Designing a minibinder against a clostridial DUF3006 domain-containing protein

Target sequence: MPIVIDRFDGNYAVCETGSGCEPVYVPRIRLPAFASEGDVLVLSEDGVYAIDAACTATLRKEAQRRLAALLHTEKE

Starting binder, 91 residues: MSFMVKIKKLLKISEDLLKEMKSGPGKRLNIDQLYMFRAVVQEMKNTVEEAKDSKSPETKKVRKDVIEALKIGDKMKLLKKLASIYKELNN

The site on the target has a helical side, running from Leu59 to Leu71 and rich in leucine, and a side of strands and loops, where Pro2, Val4 and Pro23 lie among the acidic Asp6, Glu16 and Glu37. The binder's first helix meets target Leu67, Leu70 and Leu71, and its second helix spans both sides. Binder Arg28, in a loop, reaches target Glu16, while binder Lys75, in the fourth helix, reaches target Asp6.

All structures here are models, and every statement about binding comes from a calculation on the interface, with nothing measured. Each variant is built on and compared with the template, the best design up to that point. All edits are to the binder.

Lys9→Met/Arg28→Phe is predicted to bind more weakly. Methionine, in the first helix, still touches target Leu71 but cannot hydrogen-bond to its backbone. Phenylalanine lies along target Glu16 and Cys21 to Pro23, giving up arginine's salt bridge to Glu16 and hydrogen bond to the Cys21 backbone. Either loss of polar contact could be responsible.

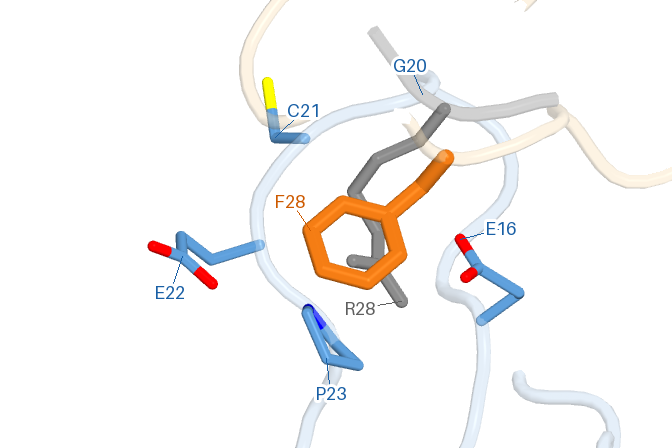
Arg28→Phe beside target Glu16, Cys21, Glu22 and Pro23, with the old side chain gray, the new one orange and target residues blue. Throughout, dashed lines are the polar contacts of just the one model drawn; the text counts only contacts that most of the models share.

Tyr35→Asn ranks better and becomes the template. In the second helix, tyrosine rests against target Val4, Leu59 and Arg60 and hydrogen-bonds to the Gly38 backbone, whereas asparagine keeps only Leu59. Elsewhere, binder Lys75 gains a hydrogen bond to the target Asp6 backbone, and binder Arg28 reaches target Glu22. The local contacts do not explain the gain, though tyrosine may be too bulky for its neighbors to settle well.

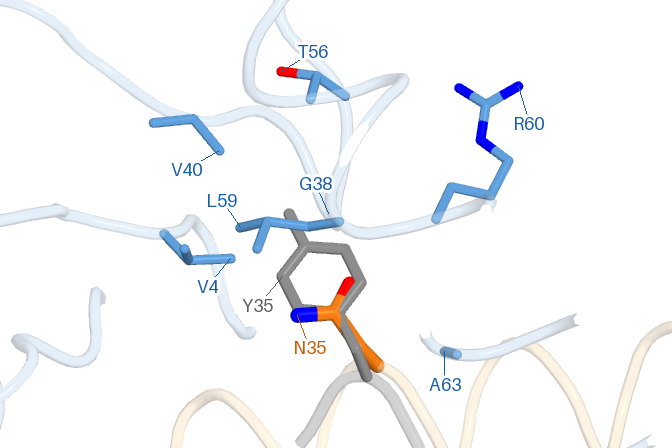
Tyr35→Asn among target Val4, Gly38, Leu59 and Arg60.

With Met36→Phe, computed binding goes down. This second-helix position faces target Arg66 and Leu67, and the ring adds Leu70. However, binder Leu34 loses touch with target Glu16, and the new backbone bond from binder Lys75 disappears. A rigid ring may shift the helix where flexible methionine adapts to the surface.

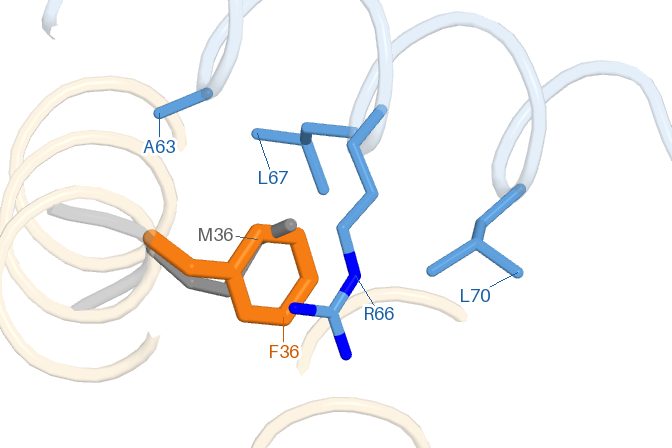
Met36→Phe beside target Ala63, Arg66, Leu67 and Leu70.

Arg28→Lys/Asn35→Tyr comes out far behind in the prediction. Lysine preserves the bonds to target Glu16 and Cys21 but no longer lies against Glu22 and Pro23. Tyrosine recovers its original contacts, while binder Leu34 comes away from target Asp6 and Glu16. Tyrosine has already ranked below asparagine, so it probably contributes, and the cost of lysine itself is unclear.

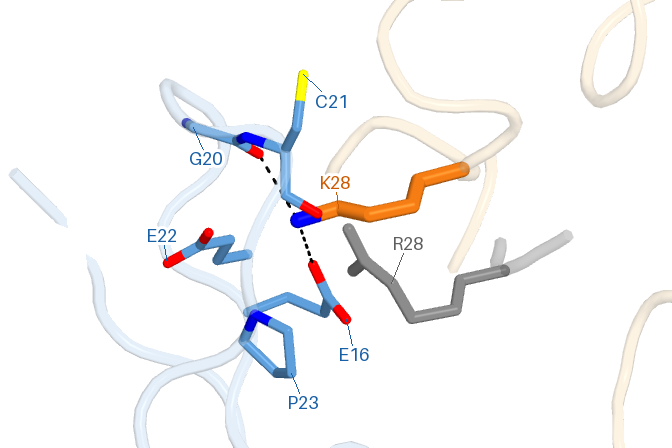
Arg28→Lys beside target Glu16, Cys21, Glu22 and Pro23.

Arg28→Met/Met36→Gln is predicted to be strongly deleterious. Uncharged Met28 retains only target Pro23, and polar Gln36 merely grazes the target helix where methionine sat against Arg66 and Leu67. Both sides of the site lose contact, so the damage cannot be assigned to one edit.

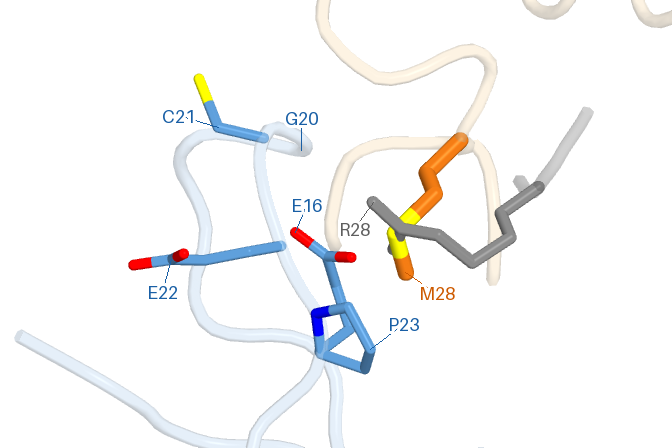
Arg28→Met near target Glu16, Cys21 and Pro23.

Ile31→Asn/Val40→Leu, both in the second helix, ranks much worse. Isoleucine covers target Pro2, Val4, Glu16 and Thr17. Asparagine hydrogen-bonds to the Pro2 backbone and touches Val4 and Gly18, but leaves Glu16 and Thr17, and binder Arg28 loses its bond to target Cys21. Leu40 meets target Leu67 as valine does. A polar group on a largely nonpolar patch is the likelier cause, though crowding by leucine remains possible.

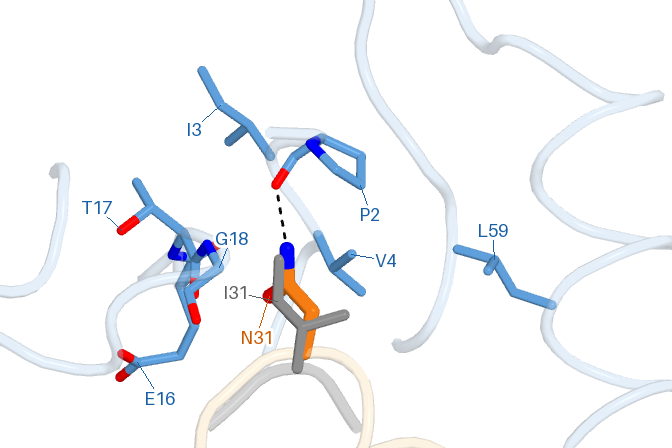
Ile31→Asn among target Pro2, Val4, Glu16, Thr17 and Gly18.

Lys6→Ile/Pro25→Gln leaves computed binding about the same, and the template stays. Lys6, in the first helix, only brushes target Leu71, and isoleucine finds no lasting partner. In the loop, glutamine gains a hydrogen bond to the target Cys21 backbone, which proline did not reach. An exposed bond like this may do little more than replace one to water.

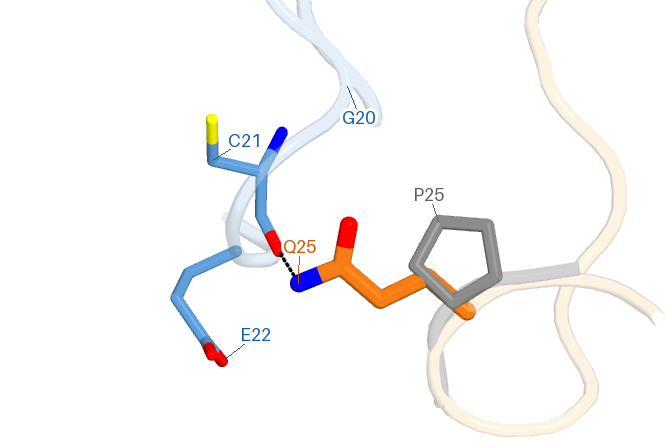
Pro25→Gln near target Gly20, Cys21 and Glu22.

For Arg28→Ser/Ile31→Lys, the prediction is much weaker binding. Serine is too short to keep any of arginine's contacts. Lysine touches target Pro2 and Val4 but loses Glu16 and Thr17, forming no replacement salt bridge. Together the edits leave target Glu16 without either of these partners.

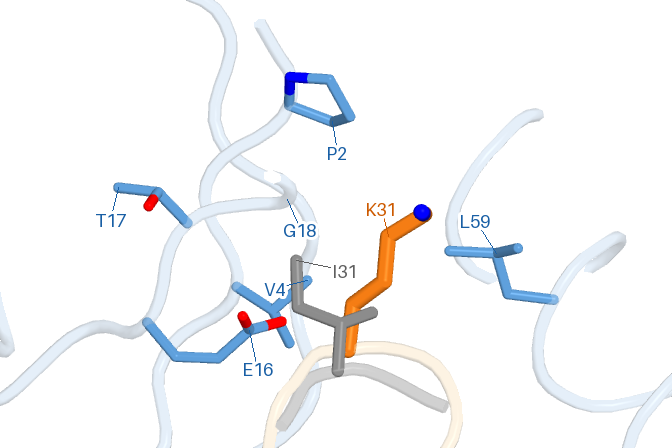
Ile31→Lys among target Pro2, Val4, Glu16 and Thr17.

Lys9→Tyr/Ile31→Ala also falls well behind in the prediction. In this template Lys9 hydrogen-bonds to the backbone of target Leu71 and Glu74, whereas tyrosine only leans on Glu74. Ala31 keeps target Val4 and Thr17 and forms a backbone-to-backbone bond with Thr17, but loses Pro2 and Glu16. Both the missing lysine bonds and the reduced nonpolar coverage are plausible costs.

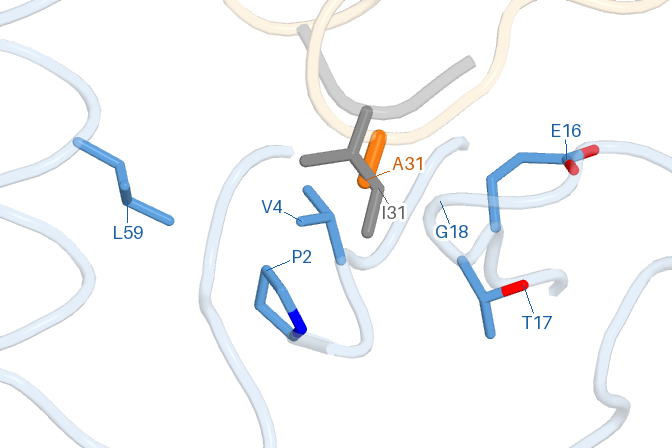
Ile31→Ala among target Pro2, Val4, Glu16 and Thr17.

Asn35→His/Arg38→Gln is predicted to bind more tightly, and both edits pass into the template. Histidine keeps target Leu59, adds Val4 and Gly38, and hydrogen-bonds to the Gly38 backbone, recovering much of tyrosine's role with a smaller ring. A turn along the helix, glutamine exchanges arginine's contact with target Gly38 for a hydrogen bond to the Glu37 backbone. Binder Lys75 now forms a salt bridge with target Glu37 as well as Asp6. The credit belongs to the pair, since neither edit is tested alone.

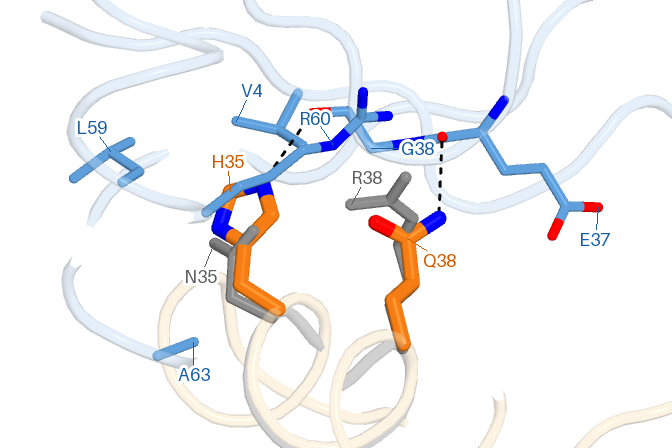
Asn35→His/Arg38→Gln beside target Val4, Glu37, Gly38 and Leu59.

Computed binding drops sharply with Arg28→Trp/Gln38→Lys. Tryptophan spreads over target Glu16 and Cys21 to Pro23 without arginine's polar bonds. Lys38 pairs with target Glu37 and bonds to the Asp6 backbone, while binder Lys75 loses its own bond there and binder His35 packs less against target Gly38. The added charge may compete with Lys75, but the loss of Arg28 could equally account for the result.

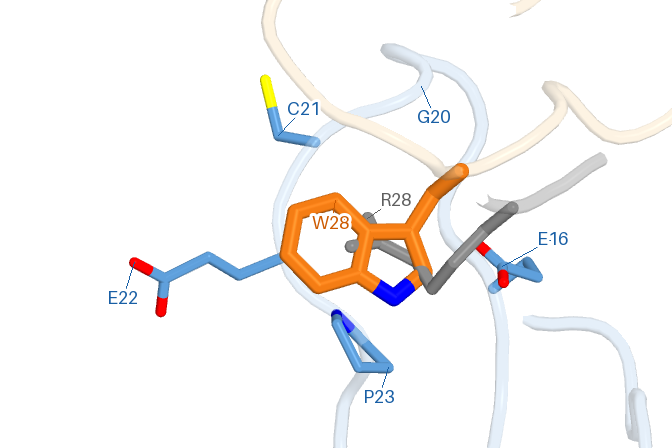
Arg28→Trp beside target Glu16, Cys21, Glu22 and Pro23.

Ile31→Trp ranks worse. Tryptophan keeps all of isoleucine's partners, adds target Ile3 and Gly18, and hydrogen-bonds to the backbone of Glu16 and Thr17. These contacts do not explain the decline. The large ring may simply fit the patch less comfortably than a compact, branched side chain.

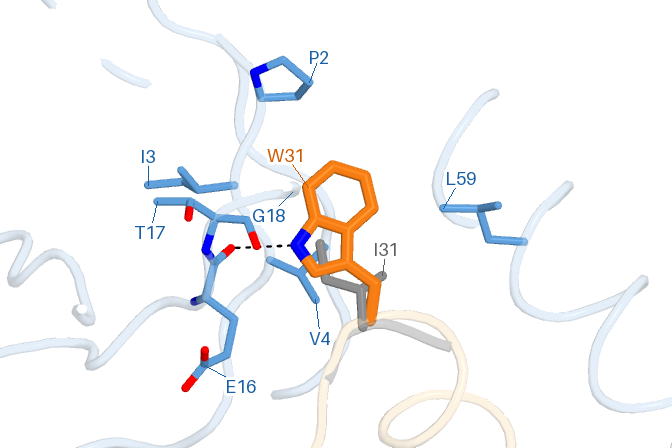
Ile31→Trp among target Pro2, Ile3, Val4, Glu16, Thr17 and Gly18.

Leu10→Val is predicted to be neutral and is not carried forward. The shorter side chain in the first helix keeps target Leu71 and lets go of Leu67. Binder Ile13 now touches both leucines and binder Glu43 reaches target Leu71, so neighbors appear to make up the difference.

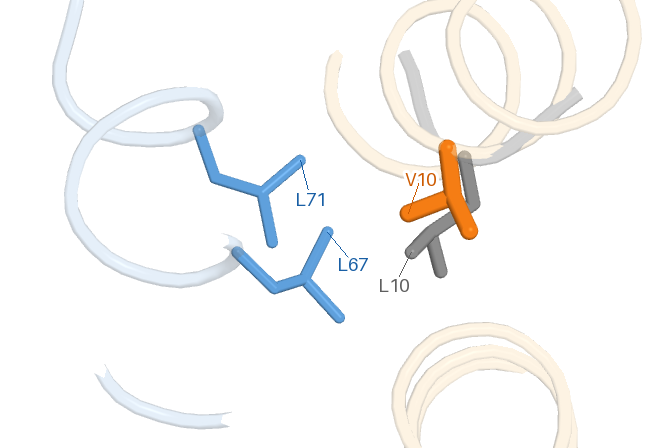
Leu10→Val beside target Leu67 and Leu71.

Lys6→Val/Arg28→Ile comes out far behind in the prediction. Position 6 stays marginal to target Leu71, while Ile28 only skims Glu16, Gly20 and Cys21, with no salt bridge or hydrogen bond. Binder Ile31 also loses target Glu16 and Thr17. Since a similar edit at position 6 was tolerated in another pair, removing arginine is the probable cause.

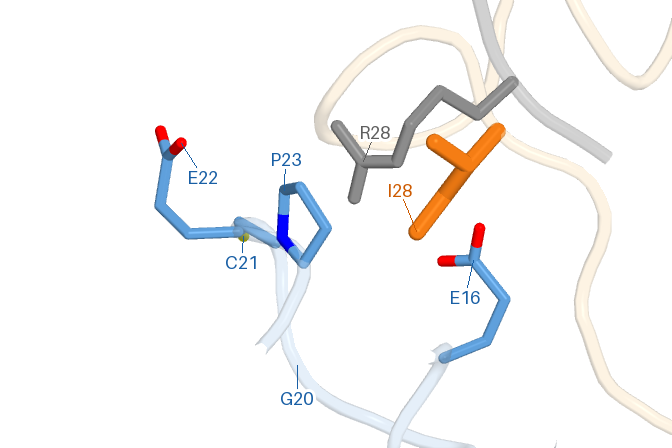
Arg28→Ile near target Glu16, Gly20 and Cys21.

Gln38→Arg/Asn46→Asp is predicted to bind far more weakly. Arginine trades glutamine's backbone bond for a salt bridge with target Glu37, while binder Lys75 loses its bridge to that residue and binder His35 loses packing against target Gly38. As with lysine, a positive charge at position 38 seems to disturb its neighbors. Position 46, farther along the second helix, makes no lasting target contact in either form, but its new negative charge could still matter near an acidic target.

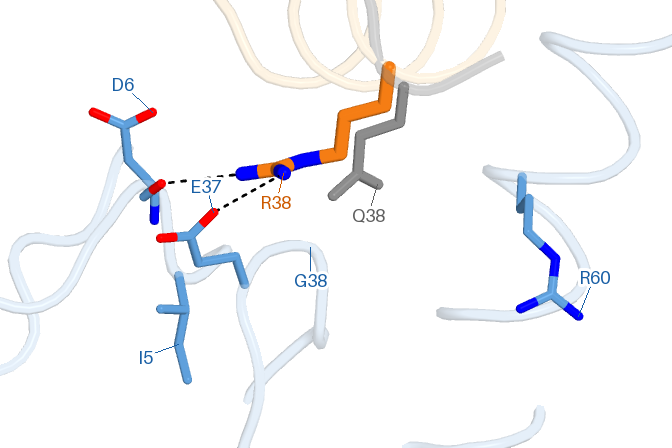
Gln38→Arg near target Asp6, Glu37 and Gly38.

Lys9→Trp/Glu43→Phe ranks much worse. Tryptophan lies against target Leu71 and Thr73 to Lys75 but lacks lysine's bond to the Leu71 backbone. Phe43, in the second helix, keeps target Leu67 and adds Leu71. The extra aromatic contact brings no net benefit, perhaps because of the lost bond or because both rings crowd the same end of the target helix.

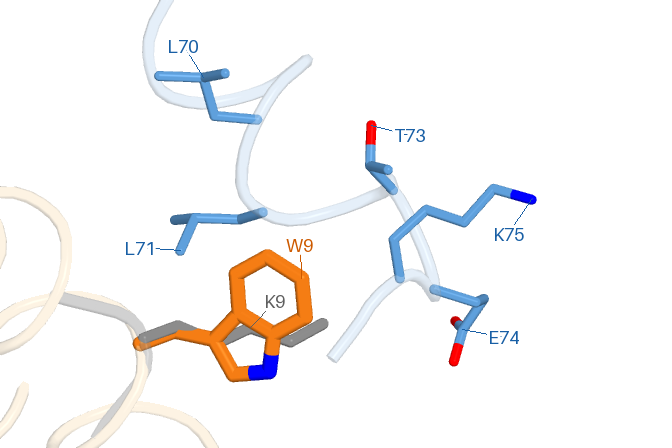
Lys9→Trp beside target Leu71, Thr73, Glu74 and Lys75.

Leu34→Asp on its own is strongly deleterious in the prediction. Leucine, in the second helix, rests against target Asp6, and aspartate puts a like charge next to it. Binder Gln38 and Lys75 lose their backbone bonds to target Glu37 and Asp6, respectively, and binder His35 loses packing against target Gly38. Repulsion probably unsettles this whole cluster.

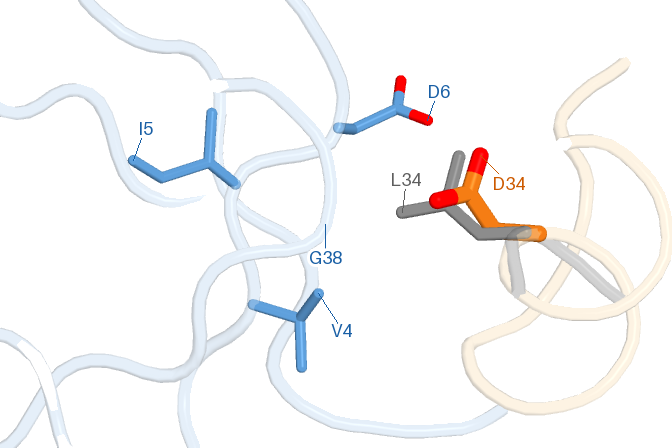
Leu34→Asp near target Val4, Asp6 and Gly38.

With Lys9→Gly/Lys75→Met, computed binding falls steeply. Glycine hardly reaches target Leu71 and may also weaken the first helix. Methionine only brushes target Asp6, giving up the backbone bond there and the salt bridges to Asp6 and Glu37. Polar anchors vanish on both sides of the site, and their shares cannot be separated.

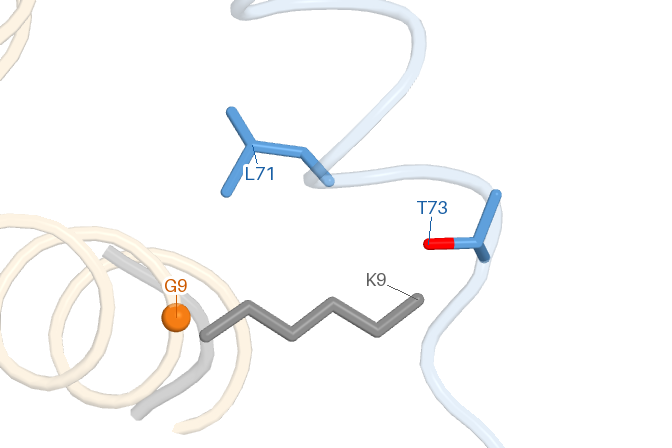
Lys9→Gly near target Leu71 and Thr73.

The best design overall is the template from Asn35→His/Arg38→Gln, which differs from the start by Tyr35→His/Arg38→Gln. It ranks far better than the starting binder, and its interface is predicted with confidence.

Final binder: MSFMVKIKKLLKISEDLLKEMKSGPGKRLNIDQLHMFQAVVQEMKNTVEEAKDSKSPETKKVRKDVIEALKIGDKMKLLKKLASIYKELNN

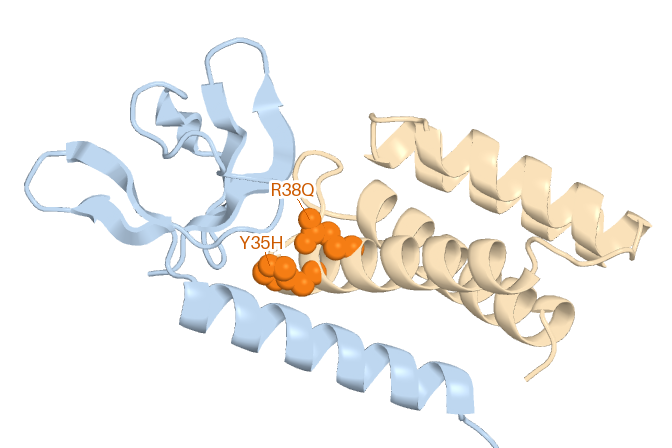
The final complex, with the target pale blue, the binder pale orange and the side chains that differ from the start shown as orange spheres.

Against this target, the predictions favor moderately sized nonpolar side chains framed by well-placed polar ones. On the helical side, binder Leu10, Ile13, Met36, Ala39 and Val40 cover the target from Ala63 to Leu71, with Glu43 alongside. Position 10 tolerates valine, while position 36 does better with methionine than phenylalanine. On the strand side, the favored residues are isoleucine at 31, over target Pro2 and Val4, and leucine at 34, beside target Asp6. Position 35 prefers a polar side chain smaller than tyrosine, and the best combination is His35 with neutral Gln38, bonding to the backbone of target Gly38 and Glu37.

The predictions also favor keeping binder Arg28 against target Glu16 and Cys21, binder Lys9 at the target Leu71 backbone, and binder Lys75 between target Asp6 and Glu37. Every variant replacing one of these ranks worse, although each also carries another edit, and the evidence is thinnest for Lys75. Binder positions 6 and 25 appear more permissive. The clearest things to avoid are a negative charge at 34 and large aromatic rings at 31, 35 and 36. Small or polar residues at 31 and a positive charge at 38 beside His35 are suspect on paired evidence. Added contacts alone are a poor guide to predicted binding here, especially when they come at the expense of existing polar bonds.